Side-chain swaps in a minibinder against endopeptidase La

The target was endopeptidase La from Gammaproteobacteria, possibly a single domain of it: MFRDERQFGGPGVVMGLAWTAQGGATLNIEAMRSHSFTRGFKLTGQLGDVMKESAEIAYSYVLGHTDALGISSDFFKEAFIHLHVPAGATPKDGPSAGITMASALLSLAKNTPVRQLAMTGELTLTGQVFPIGGVREKLIAARRAGVTEIILPEDNRGEYDEVPDHIKTGLNIHFVKQFSQVATILF

The starting design was a 69-residue minibinder: GDDEDFYSEEEKRLRRRLHRDLYAIEKRATSPEVKAEYEALIEEIRRTGRLRRYLKRFAEQAQAILDKI

Folding the sequences together gives this model.
Amino acid sequence: MFRDERQFGGPGVVMGLAWTAQGGATLNIEAMRSHSFTRGFKLTGQLGDVMKESAEIAYSYVLGHTDALGISSDFFKEAFIHLHVPAGATPKDGPSAGITMASALLSLAKNTPVRQLAMTGELTLTGQVFPIGGVREKLIAARRAGVTEIILPEDNRGEYDEVPDHIKTGLNIHFVKQFSQVATILF
Amino acid sequence: GDDEDFYSEEEKRLRRRLHRDLYAIEKRATSPEVKAEYEALIEEIRRTGRLRRYLKRFAEQAQAILDKI
Repeated sequence: MFRDERQFGGPGVVMGLAWTAQGGATLNIEAMRSHSFTRGFKLTGQLGDVMKESAEIAYSYVLGHTDALGISSDFFKEAFIHLHVPAGATPKDGPSAGITMASALLSLAKNTPVRQLAMTGELTLTGQVFPIGGVREKLIAARRAGVTEIILPEDNRGEYDEVPDHIKTGLNIHFVKQFSQVATILF
Repeated sequence: GDDEDFYSEEEKRLRRRLHRDLYAIEKRATSPEVKAEYEALIEEIRRTGRLRRYLKRFAEQAQAILDKI
């Protein structure tokens, strides 16, 4: 009996895209419930303060929109959540993993792995997805990881259009303005 | 790149203020004029694609809108 290989990792694991001095890179962001004795949220990784704040925004957004996201608010009342951003070769800062962190939390709360895709985008408390930098480098990183389905901010479409065709060939890009759109793509 | 460069203390303060003010405006605005100003600011942020570079300008604009509430 074949296992379904189309699912990416386990629940709570989502691939983000980053742009560093060494070029584009992937980040497998991981969310887990450490225990169910108290509500809580812990963040680990070699992260700067802006990325830490982006994680807090993602947590607050998901908690504040459980009905709209199709998850039970009861999940967060009794869950101690650990969100981990792998360190990689260099420490990371910046807000471009916001939708990735929210997606990891949503996948965990649904107990459902996400589809095999990568993403980048800044998230606000009201669910807006703001444009990011490094579109070309992030696309190259996704390709190197073998991932061809990618979620990008709608307002990065102009930058995407300017990327050379050989980098874009074979990619399936979802352009989004709101996290609710991300949520419809994830599963 | 954008995901490795650390933010200065001023940038961190301005970013935190901007996000809080945008949220407060969205939740508290009642007049059509203030709502239109909020939507225009959101569109400007999206159009530039360079929030960090223009962080002070956007933070000041958001504060000015919030002060009308």

Every structure and every change in binding described here was predicted by computation, and none was checked by measurement.

Trial 1 swapped the binder's R46→V, and predicted binding was far worse than that of the starting design, our running best. From the second helix, R46 had formed a salt bridge with the target's D155, hydrogen-bonded to Q128 and the K177 backbone, and rested on F130. The variant could not be placed reliably, but a short, nonpolar valine could hardly have kept that network.

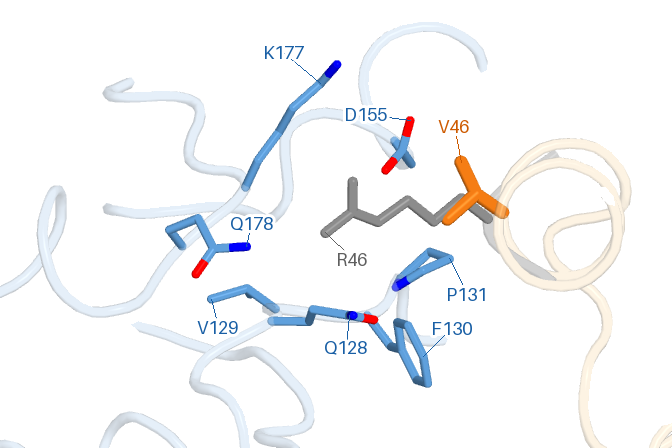
The binder's R46→V near target Q128, F130, D155 and K177, with the old side chain gray, the new one orange and target residues blue. The close-ups each come from a single predicted structure, whose polar contacts are dashed; the text counts only contacts that most of the models share.

Trial 2 was R16→Q, in the binder's first helix, and the prediction was essentially no change in affinity. Arginine had formed a salt bridge with the target's E53, while glutamine kept only the packing. That charge pair seemed dispensable, but with no gain we kept arginine.

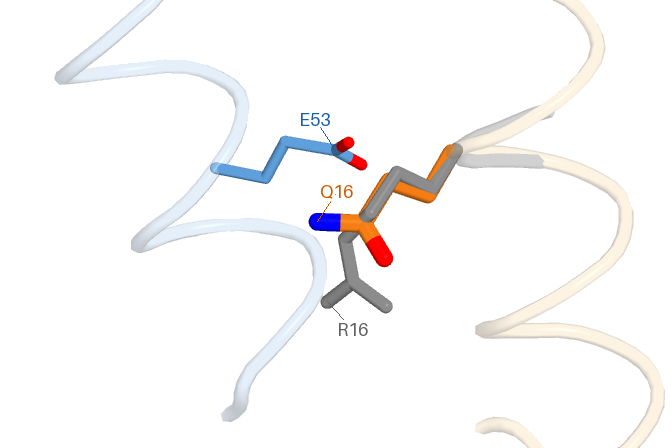
The R16→Q swap beside target E53.

In trial 3, the effect of K12→L on modelled binding was negative. This first-helix lysine had lain against the target's D49 in a salt bridge. No dependable pose emerged, though a bulky, greasy leucine was plausibly a poor neighbor for a carboxylate.

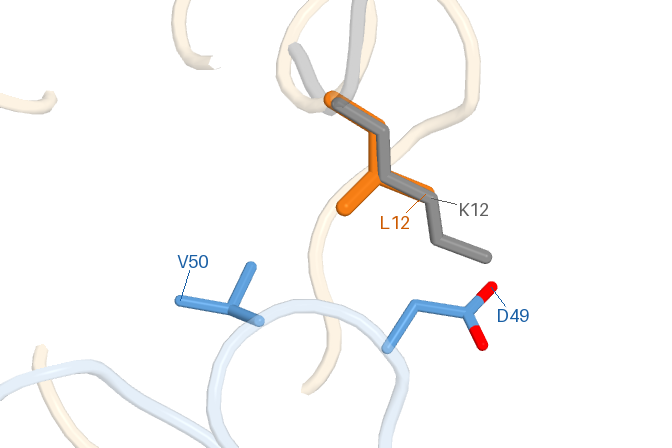
The K12→L swap near target D49 and V50.

With I42→L/L51→R in trial 4, predicted binding suffered. The binder's I42, in the second helix, had touched the target's Q128, and L51, in the third, had touched F130. With no trustworthy pose and both swaps made together, this trial could not apportion the blame.

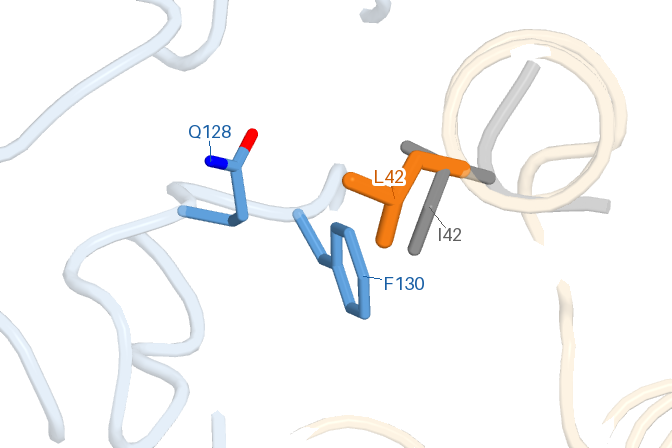
The I42→L swap near target Q128 and F130.

The D3→F mutant of trial 5 was expected to bind less avidly than the running best. In the binder's N-terminal loop, D3 had made a salt bridge with the target's K138 and hydrogen bonds to S96 and the W19 backbone, while its own backbone paired with W19 and D93. The new pose was uncertain, but a phenyl ring could supply neither the charge nor the side-chain hydrogen bonds.

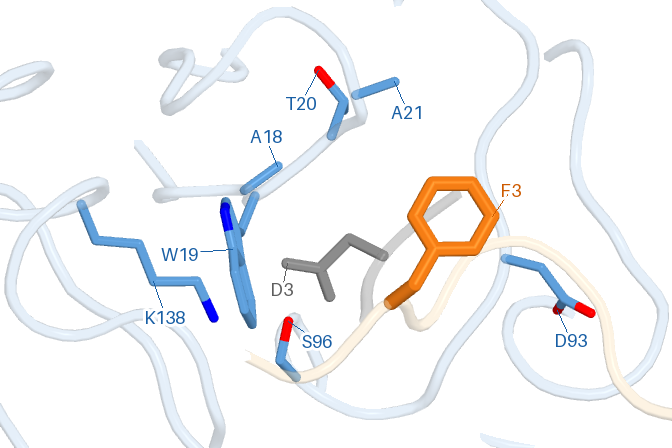
The D3→F variant laid onto the earlier pose, near target W19, D93, S96 and K138.

Trial 6 made I42→L alone, and computed binding was worse than that of the running best. So this swap could do harm without L51→R. Isoleucine's modest contact with the target's Q128 did not explain why, and the variant had no reliable pose.

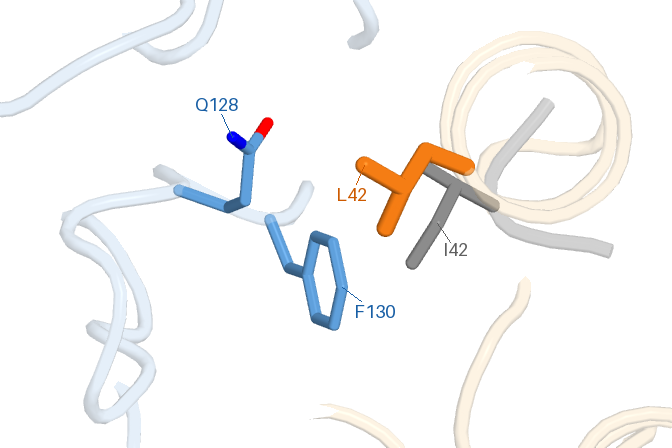
The I42→L swap beside target Q128 and F130.

For trial 7, D3→E/I42→S, the predicted outcome was a loss of affinity. Glutamate kept the charge facing the target's K138 but lengthened the side chain, while serine removed most of the bulk beside Q128. Either might have mattered, and the model gave no clear placement.

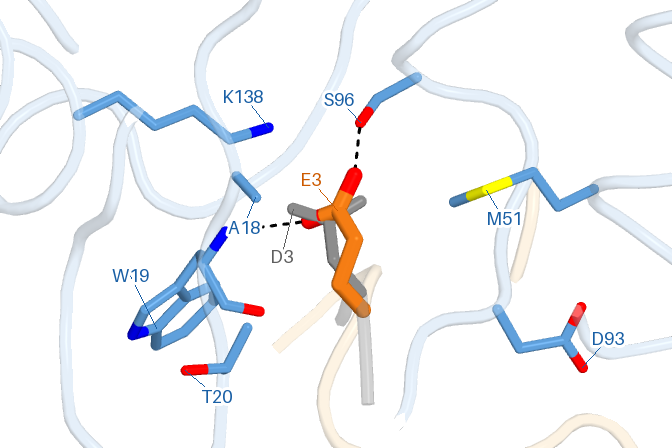
The D3→E swap near target W19, S96 and K138.

In trial 8, R16→Y/I42→V had a negative effect on predicted binding. Tyrosine gave up the charge facing the target's E53, and valine trimmed the side chain against Q128. Since glutamine had been tolerated at 16, lost charge alone seemed an unlikely cause. The pose was unresolved, and neither swap could be singled out.

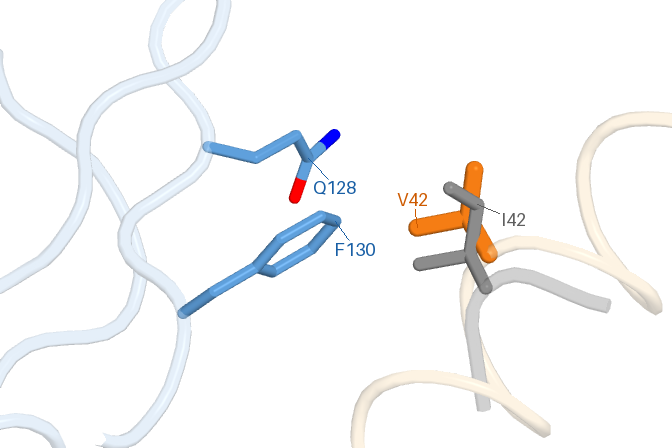
The I42→V swap near target Q128 and F130.

With R15→E in trial 9, modelled binding suffered greatly. From the first helix, R15 had lain across the target's V50 and P95 and formed a salt bridge with E122. There was no convincing new pose, but glutamate would have brought a negative charge near E122 and E53 while offering less nonpolar surface.

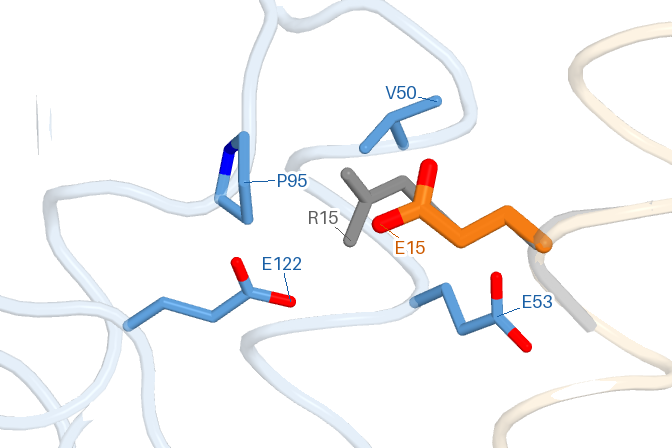
The R15→E variant laid onto the earlier pose, near target V50, E53, P95 and E122.

The D3→T/E4→D mutant of trial 10 was predicted to bind about as well as the running best. Here the binder's loop slid by one residue. T3 merely touched the target's W19, while the new D4 took over the former bonds of D3 to W19, D93, S96 and K138. The binder's D5, in turn, inherited the contacts of E4 with T20 and A21. The site still held an aspartate, which probably explained the tie, and we stayed with the starting design.

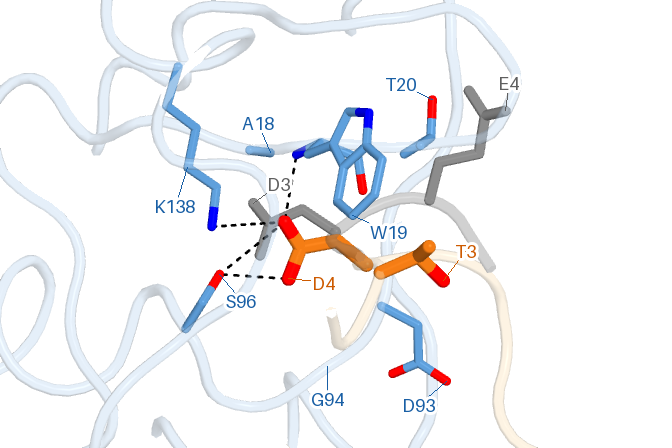
The D3→T/E4→D swaps near target W19, D93, S96 and K138, with the old binder laid onto the new pose.

After Y7→I in trial 11, predicted binding was far worse than that of the running best. This loop tyrosine had covered the target's V50, G94 and P95. The variant found no credible pose, and I would infer that a branched side chain could not replace a broad, flat ring there.

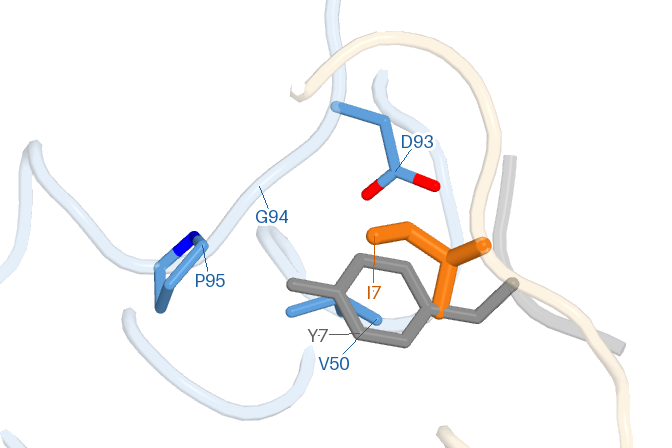
The Y7→I swap near target V50, G94 and P95.

For trial 12, R15→L, the predicted outcome was a large loss of affinity. Leucine gave up the salt bridge with the target's E122 and may have been too short to cover V50 and P95 as arginine had. The pose was again uncertain, but simply being hydrophobic did not seem enough.

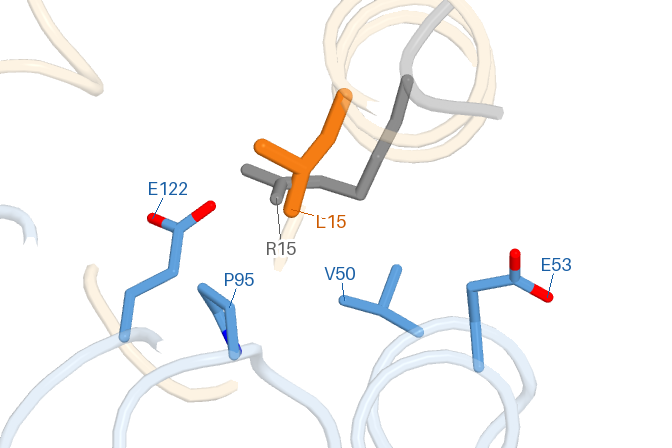
The R15→L swap near target V50, P95 and E122.

In trial 13, the effect of D3→E/Y38→A on computed binding was strongly negative. The binder's Y38, in the second helix, had only grazed the target's T126 and Q128, though it may have supported the binder's own fold. The longer glutamate may also have fitted poorly by S96 and K138. Without a firm pose, we could not separate these possibilities.

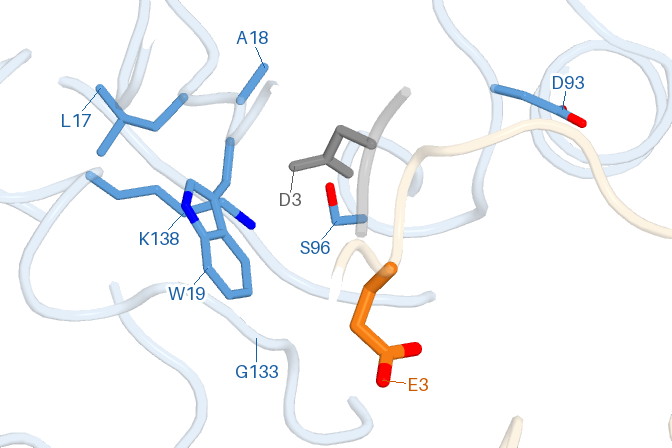
The D3→E variant laid onto the earlier pose, near target W19, S96 and K138.

With R15→F in trial 14, predicted binding improved greatly. Phenylalanine lost the salt bridge with the target's E122, but kept V50 and P95 and extended the packing to E53 and I57. Elsewhere, the binder's Y7 gained a backbone hydrogen bond to the target's D93, and Y38 gained a hydrogen bond to Q128. Set beside glutamate and leucine, this suggested that the site rewarded broad coverage, which arginine gave in part and a ring gave better. This design became the running best.

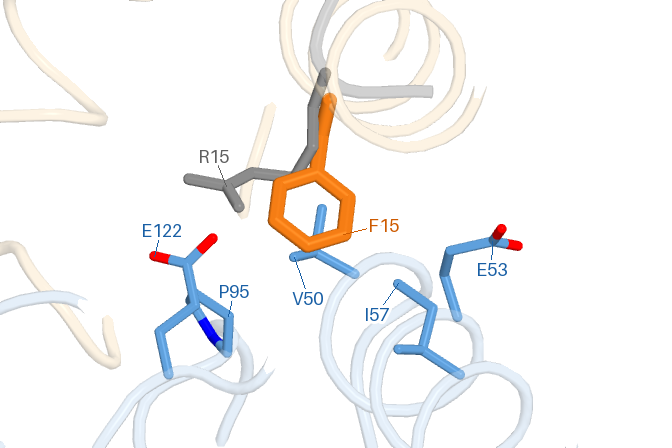
The R15→F swap among target V50, E53, I57, P95 and E122.

The E4→D/K12→A mutant of trial 15 was expected to bind far more avidly than the running best. In that design, E4 had touched only the target's T20, whereas D4 also reached A21 and hydrogen-bonded to its backbone. Alanine at 12 only brushed D49, where lysine had packed against it. Meanwhile, the binder's F6 picked up the target's K92, and the binder's E9 no longer sat near the like-charged D49. Neither swap was tested alone, so they shared the credit, and both were carried forward with F15.

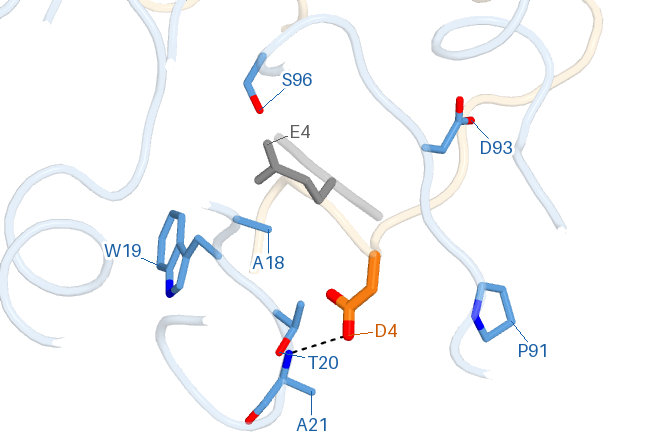
The E4→D swap near target W19, T20 and A21.

After F15→R/R46→Y in trial 16, modelled binding was far worse than that of the running best. Arginine regained the salt bridge with the target's E122 but lost the packing on E53. Tyrosine at 46 still lay on F130 and bonded to the K177 backbone, but lost the D155 salt bridge and the hydrogen bonds to Q128 and V129. A new salt bridge from the binder's E43 to K177 did not make up the difference. Earlier trials suggested that both swaps were costly.

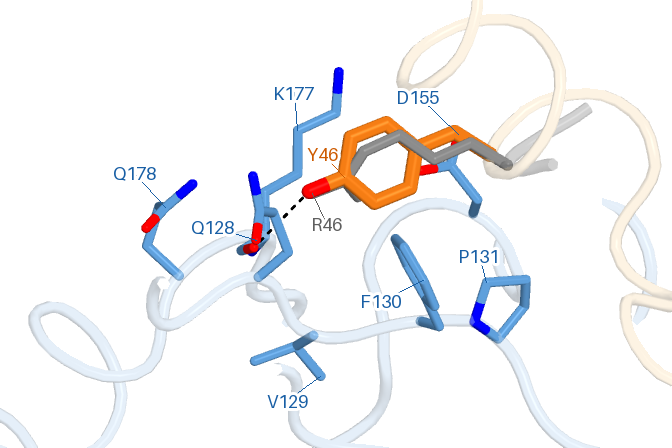
The R46→Y swap near target Q128, F130, D155 and K177.

For trial 17, H19→L/E26→Y, the prediction was a large loss of affinity. In the first helix, H19 had sat against the target's I57 and T124 and hydrogen-bonded to E122, while E26 had hydrogen-bonded to T126. Leucine could not make the former bond, and tyrosine may have been too bulky for the latter. With no secure pose, the cause stayed open.

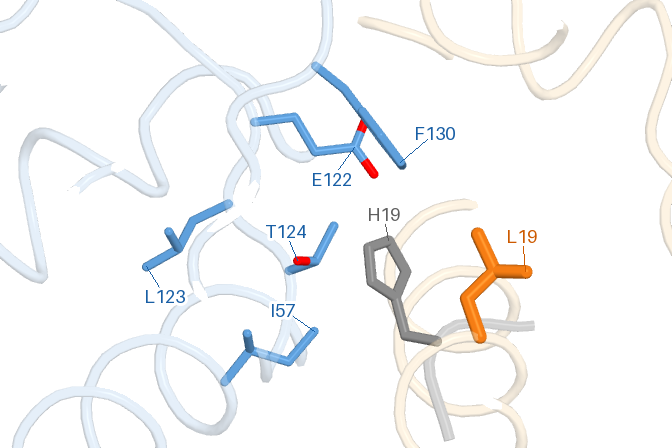
The H19→L variant laid onto the earlier pose, near target I57, E122 and T124.

In trial 18, the effect of F6→M/A12→K on predicted binding was roughly neutral. In the loop, methionine kept the target's P91 and D93 but lost the contacts phenylalanine had made with G48 and K92. Lysine restored the salt bridge to D49, while the binder's E9 again lay close to that acid. Gains and losses may have cancelled, or both swaps may have mattered little. The running best stood.

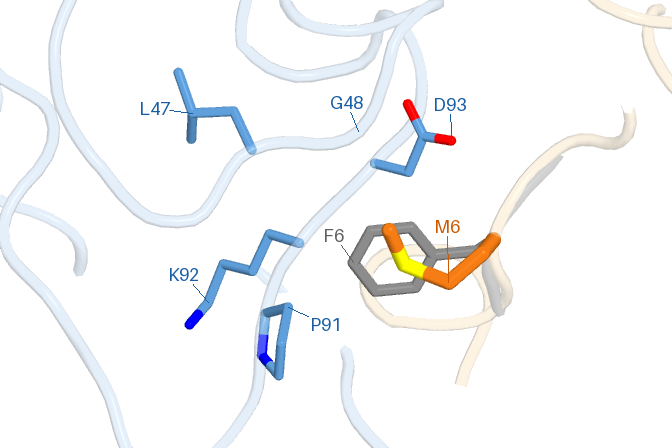
The F6→M swap near target G48, P91, K92 and D93.

The best design overall came from trial 15. It carried E4→D/K12→A/R15→F and was predicted to bind far better than the start, with a confidently modelled interface.

Its sequence was: GDDDDFYSEEEARLFRRLHRDLYAIEKRATSPEVKAEYEALIEEIRRTGRLRRYLKRFAEQAQAILDKI

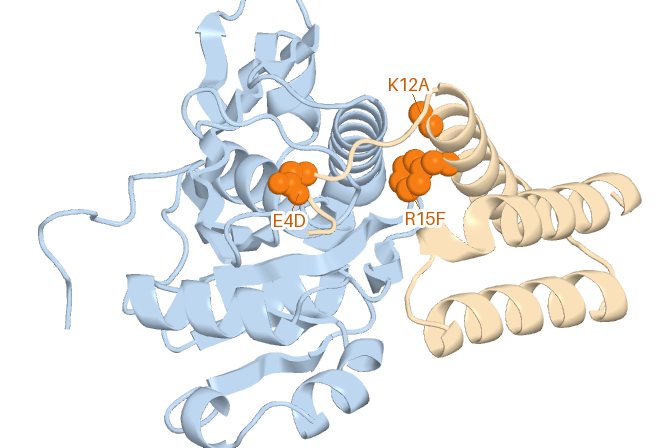
The whole final complex, with the target pale blue, the binder pale orange and the side chains that differ from the start as orange spheres.

So what did this target want? The predictions favored an aspartate reaching the target's S96 and K138, held by loop backbone bonds to W19 and D93. They favored aromatic rings at binder positions 7 and 15, over the target's V50 and P95, and arginine at 46, tying together Q128, D155 and the K177 backbone. Isoleucine at 42 and the hydrogen-bonding H19 and E26 looked worth keeping, although the last two were only changed together. Aspartate at 4 and alanine at 12 were favored as a pair, and the salt bridges to the target's D49 and E53 appeared optional.

The predictions argued against leaving the K138 site without its aspartate, putting an acid at 15, using leucine at 12 or 42, or replacing residues 7, 15 or 46 with the shorter aliphatic side chains tried here.